Side-chain changes in a minibinder against a cytosolic protein from Exiguobacterium

The starting design was an 85-residue minibinder modelled against a cytosolic protein from Exiguobacterium, possibly a single domain of it. Its second strand paired with a target strand through backbone hydrogen bonds, while its first helix and other strands covered the face of the target's sheet. All structures and binding effects were computed rather than measured, and may be mistaken.

Target sequence: MMEERDFLYDDVEQTKTRFVSWIGEASRFDLAITHSEHFYGKVLVLNLLSNRYAIIGADDFDEPGYIATAFDVEDDAATELEMYLRAYIGL

Starting design: SDYEKLTPEEFRERLAEAFGEDPGADEATLIRHMSSPDGKVELFAFQIPDNTFLVVLRYKGAPKPSTFYLVDEDDIDEFAREALQ

Modelled complex:
């Protein structure tokens, strides 16, 4: 017998969030980037102008095509986005 | 019990009003993150001044764009129940 649930997930957290918007060479980008201890060194990247988001860590950049697939963007836009996210996330 | 649906441009304008026109710095932000029981609708709520949330609904697995709302803190629980159920 399955338990009745109102929500799969419901969490409130104090975070640091960067809201960034720019016009790149390949695309316009509007992001909310949230750093939370809940994500253990990863960041939540919310693409504000689409229905896409992902929790991104350094190892995800090593997977070819991951950024393009995760955010449903063309390869040149994905390259620009990846360059930005690498600089934000880390050394 | 009141909320306002926003266009993407209106949402960006409210973000700029709350966090400044050049928000390149990390902002201390309370976030509420909720998901429907089947995980197909998600809600992200960013707290802004005056006990208000900027809300994004995301529709996972459907060809439906994210929708945006301005919701008073007193109404967020009711809004979420309706939006996620």

Each trial was compared with the working design, the best obtained up to that point.

1. The first trial combined A28K, R32K and Y59Q. Binder Arg32, on the pairing strand, formed a salt bridge with target Asp10 and lay against Val12; the other two residues only grazed the target. Under these changes, predicted affinity moved downward. No reliable pose emerged, and no single change could be blamed.

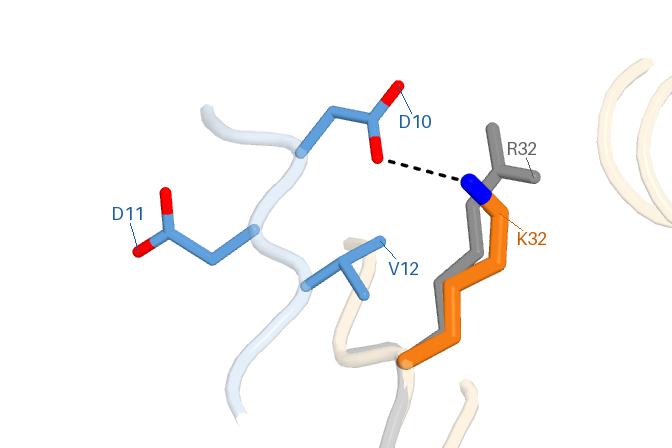
R32K beside target Asp10, Asp11 and Val12, with the old side chain gray, the new one orange and target residues blue. In every panel, a dashed line is a polar contact in that particular model; the discussion ignores those that don't recur across predictions.

2. V56R replaced a fourth-strand valine that had no consistent target contact. Modelled binding with V56R worsened. The binder could not be placed with confidence, perhaps because a long, charged side chain fitted poorly near target Leu46 and Leu48.

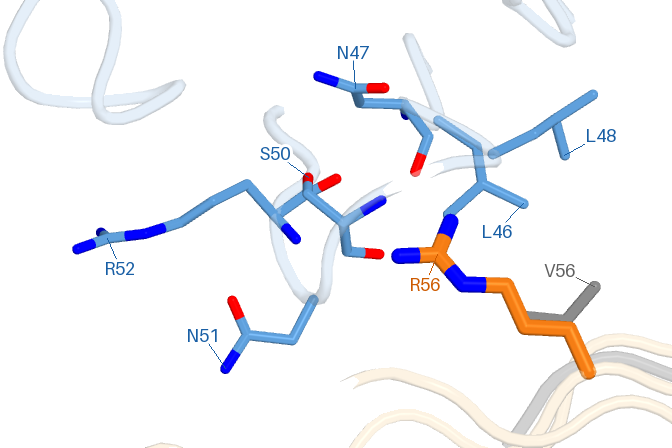
V56R overlaid on the earlier pose, near target Leu46, Leu48 and Asn51.

3. R32L altered only the arginine that touched target Asp10 and Val12. The predicted outcome was a loss of binding. The pose became uncertain. Leucine offered nonpolar surface but no charge, suggesting that the salt bridge mattered.

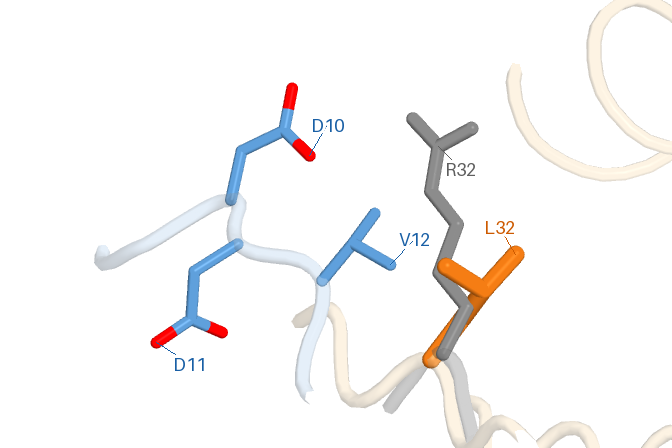
R32L beside target Asp10, Asp11 and Val12.

4. R32M, P37T and F46T replaced that same arginine, a loop proline against target Asp6, and a third-strand phenylalanine against target Phe19, Ala32 and Leu46. Relative to the working design, the computed binding outcome was a loss. No dependable pose was found. Removing either the charge or the ring could have contributed.

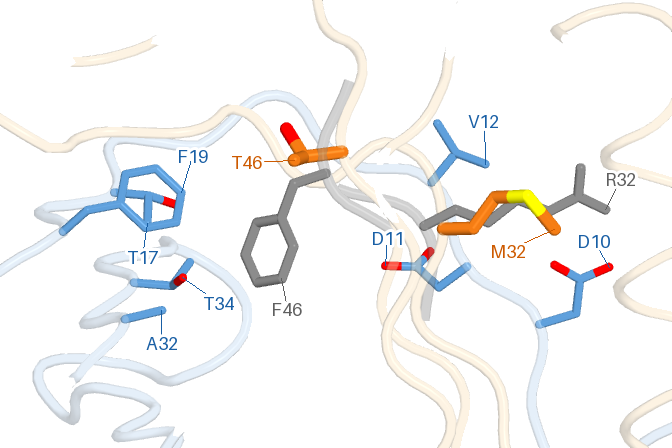
F46T and R32M overlaid on the earlier pose, near target Asp10, Val12, Phe19 and Ala32.

5. S36E changed a loop serine that brushed target Leu8. Under S36E, predicted affinity did not move appreciably. The glutamate formed a salt bridge with target Arg5, but such pairs on loops may barely repay the cost of shedding water. The starting design remained the working design.

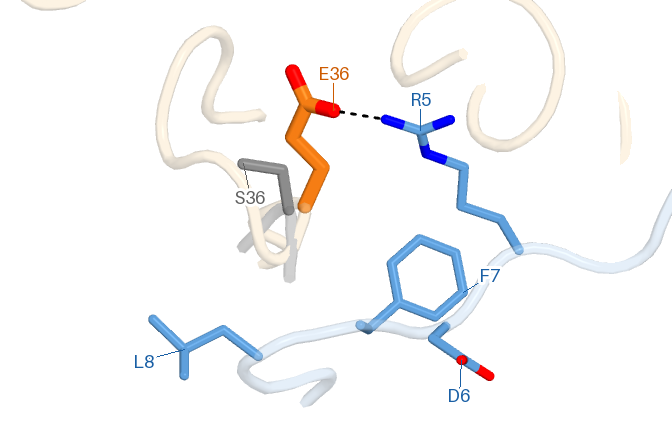
S36E beside target Arg5 through Leu8.

6. P8F, D26Y and S66N were made together. Binder Pro8, in the first helix, grazed target Leu49. In the binder's loops, Asp26 touched target Lys16 and paired with Arg18, and Ser66 hydrogen-bonded to the target backbone at Ser50. Predicted binding improved, and all three were carried forward. In a shifted pose, binder Phe8 rested on target Asp30, Leu48 and Leu49; binder Tyr26 met target Phe19 through packing and backbone pairing; and binder Asn66 bonded to the target backbone at Asn47, Leu48 and Ser50. Better coverage of the target's leucine-bearing loop plausibly helped, although no change was isolated.

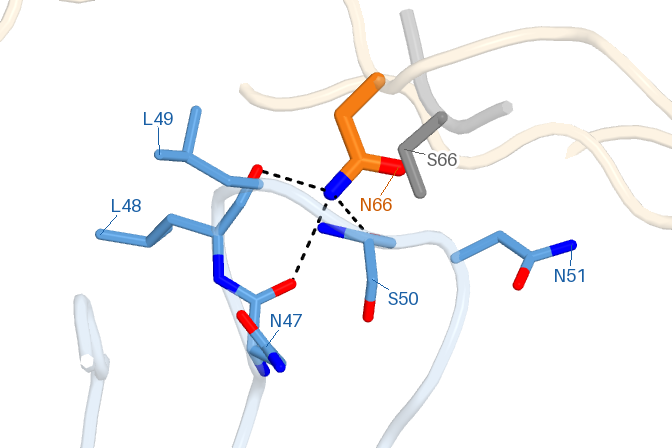
S66N beside target Asn47 through Asn51.

7. This trial combined F19Y, L30A and I76L. Binder Leu30, on the pairing strand, touched target Thr34 and made a backbone hydrogen bond to Thr15, whereas the binder's helical Phe19 and Ile76 had no steady contacts. The outcome was a large predicted loss of binding. The pose shifted, bringing the new tyrosine against target Phe19 and leaving the alanine only skimming target Glu13 and Gln14. Reduced packing along the strand was one possible cause.

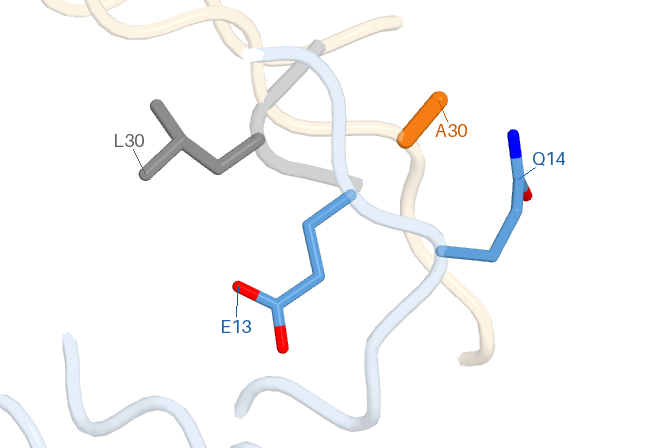
L30A beside target Glu13 and Gln14.

8. F46L replaced the ring lying on target Thr17, Phe19, Ala32 and Leu46. Against the working design, the computed binding outcome was a large loss. No convincing pose remained. Since leucine is also hydrophobic, this patch probably required the ring's size and flat shape, consistent with trial 4.

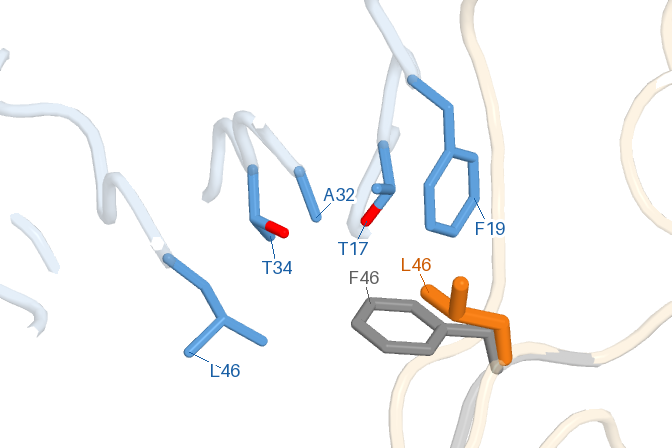
F46L overlaid on the earlier pose, near target Thr17, Phe19, Ala32 and Leu46.

9. L30E, N66A and L70E replaced the leucine against target Thr34, the asparagine bonded to the target loop, and a fifth-strand leucine without steady contacts. Under these changes, expected affinity fell. In a shifted pose, binder Glu30 touched target Val12 and hydrogen-bonded to Gln14, while binder Ala66 scarcely reached the loop. Losing the asparagine's hydrogen bonds, or adding negative charge near an acidic target, may have been responsible.

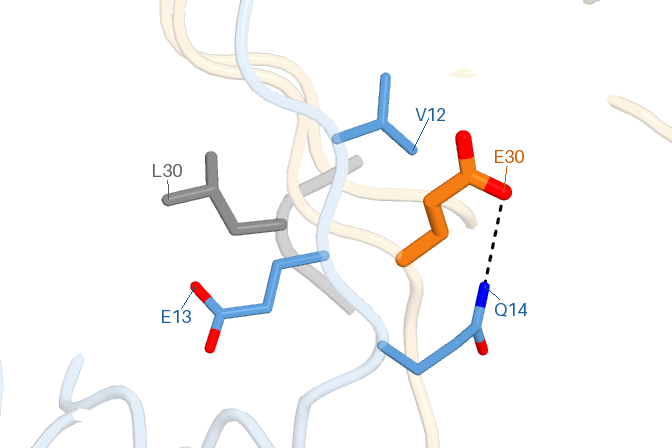
L30E beside target Val12, Glu13 and Gln14.

10. F8N, L30I and Y59R altered the ring on target Asp30, Leu48 and Leu49, the leucine against target Thr34, and a tyrosine whose backbone bonded to target Asn51. Modelled binding worsened. The pose shifted, with the isoleucine against target Gln14 and the arginine keeping the backbone bond. Binder Asn8 made only glancing contact, a plausible but unisolated source of the loss.

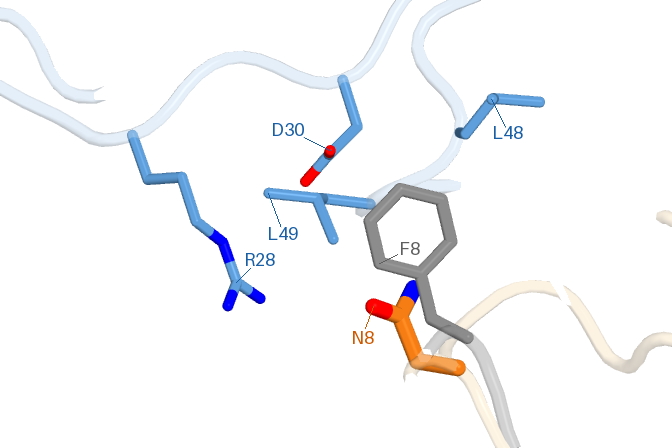
F8N beside target Arg28, Asp30, Leu48 and Leu49.

11. F8N alone removed the same ring from target Asp30, Leu48 and Leu49. The predicted outcome was a large loss of binding. No reliable pose was obtained, suggesting that a small polar side chain could not replace the packing on the two leucines. The contacts did not establish why trial 10 suffered less.

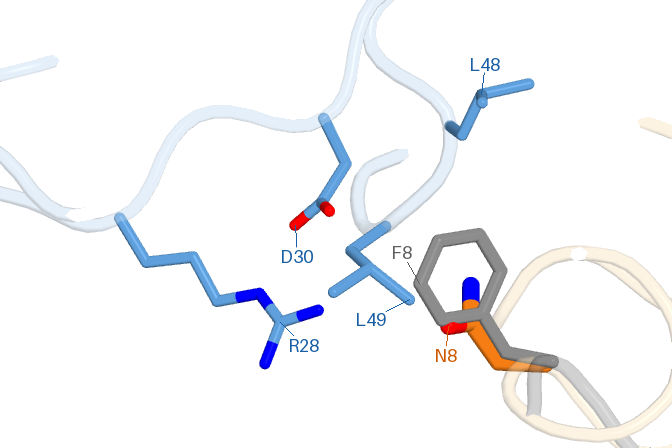
F8N overlaid on the earlier pose, near target Arg28, Asp30, Leu48 and Leu49.

12. F8S, Y26V and E42Q changed that ring again, the tyrosine on target Phe19, and a third-strand glutamate touching and hydrogen-bonding to target Tyr53. Compared with the working design, the predicted binding outcome was a loss. The glutamine preserved both contacts, but the serine only brushed target Leu49, and the valine kept just the backbone pairing. Lost aromatic packing was the likely explanation.

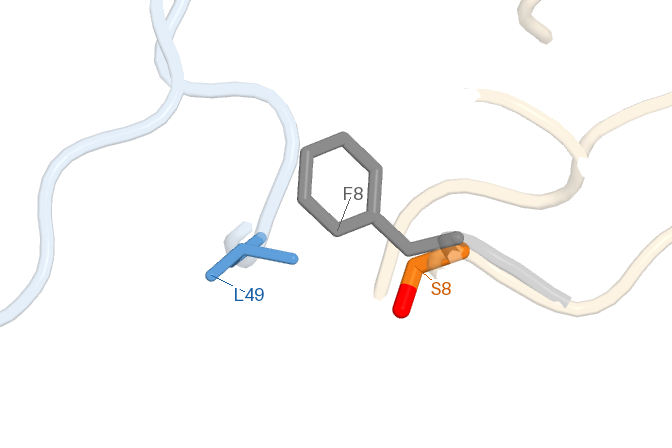
F8S beside target Leu49.

13. F44W enlarged a third-strand ring that lay on target Leu44, Leu46 and Tyr53. Under F44W, computed affinity moved downward. Tryptophan touched the same residues, so the contacts did not explain the result.

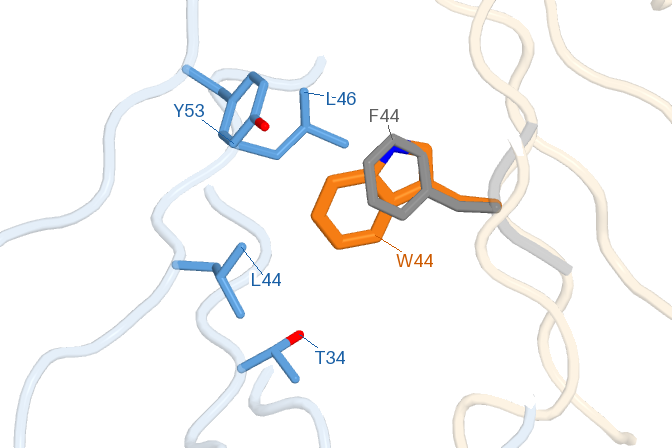
F44W beside target Thr34, Leu44, Leu46 and Tyr53.

14. R58F replaced a fourth-strand arginine that lay against target Asn51 and Tyr53 and hydrogen-bonded to the Asn51 backbone. Predicted binding with R58F improved greatly, and the change joined the working design. Phenylalanine gave up that bond but contacted target Leu46, Asn51, Arg52 and Tyr53. An uncharged ring probably suited the leucine and tyrosine surface better than a charged group that was costly to bury.

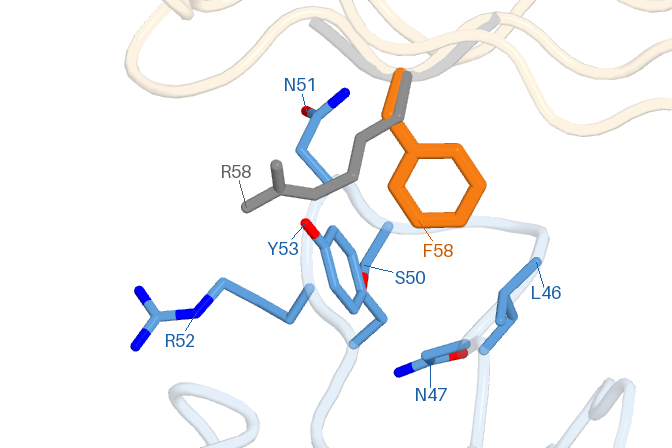
R58F beside target Leu46, Asn51, Arg52 and Tyr53.

15. L30R changed the leucine that touched target Thr34 and bonded through its backbone to Thr15. The outcome was a predicted gain in binding, and the change was kept. The pose shifted: the arginine lay along target Val12 and Gln14, binder Phe19 met target Phe19, and binder Tyr26 moved onto target Lys16 and Thr17. Positive charge may have suited this acidic strand, although no salt bridge appeared. Alanine, glutamate and isoleucine lacked that charge, but had been tried only alongside other changes.

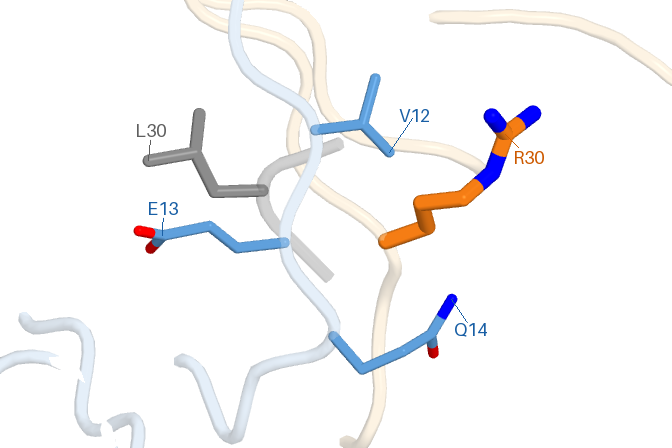
L30R beside target Val12, Glu13 and Gln14.

16. D22P replaced a loop aspartate with no steady target contact. Measured against the working design in the model, the predicted binding outcome was a loss. Proline made no steady contact either, while binder Asn66 lost its packing on target Leu48 and Leu49. Proline may have constrained the loop unfavorably, but its own contacts offered no explanation.

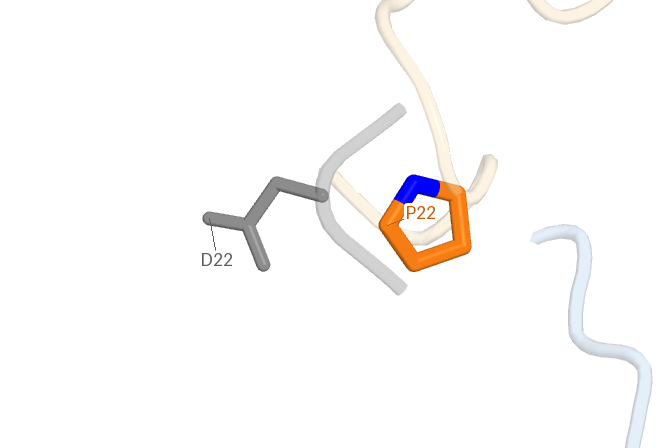
D22P, with no target residue close enough to be drawn.

The best design came from trial 15 and carried P8F, D26Y, L30R, R58F and S66N. It was predicted to bind far better than the start, with a confidently modelled interface.

Final design: SDYEKLTFEEFRERLAEAFGEDPGAYEATRIRHMSSPDGKVELFAFQIPDNTFLVVLFYKGAPKPNTFYLVDEDDIDEFAREALQ

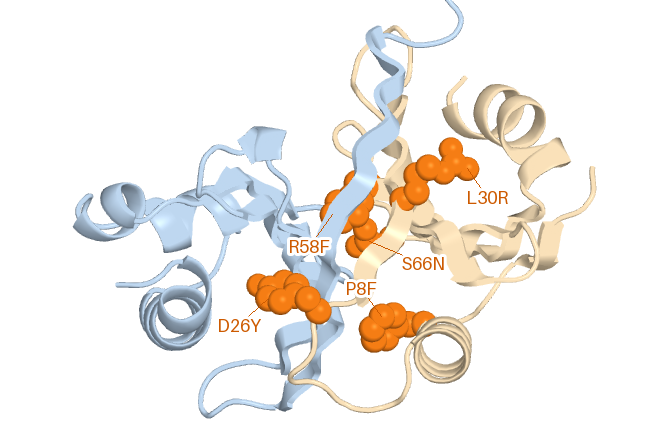
The final complex, with the target pale blue, the binder pale orange and side chains that differ from the start as orange spheres.

Overall, the predictions favored a binder that paired with the target's strand and covered its sheet with aromatic rings. The clearest preferences were for phenylalanine at binder position 8, against target Leu48 and Leu49; at 46, against target Phe19 and Ala32; and at 44 and 58, against target Leu46 and Tyr53. On the pairing strand they favored arginine at 32, opposite target Asp10, and at 30, along target Val12 and Gln14. Binder Tyr26 and Asn66 were supported only by combined changes. The predictions disfavored smaller side chains at binder positions 8 and 46, tryptophan at 44, loss of charge at 32, arginine at 56 and proline at 22.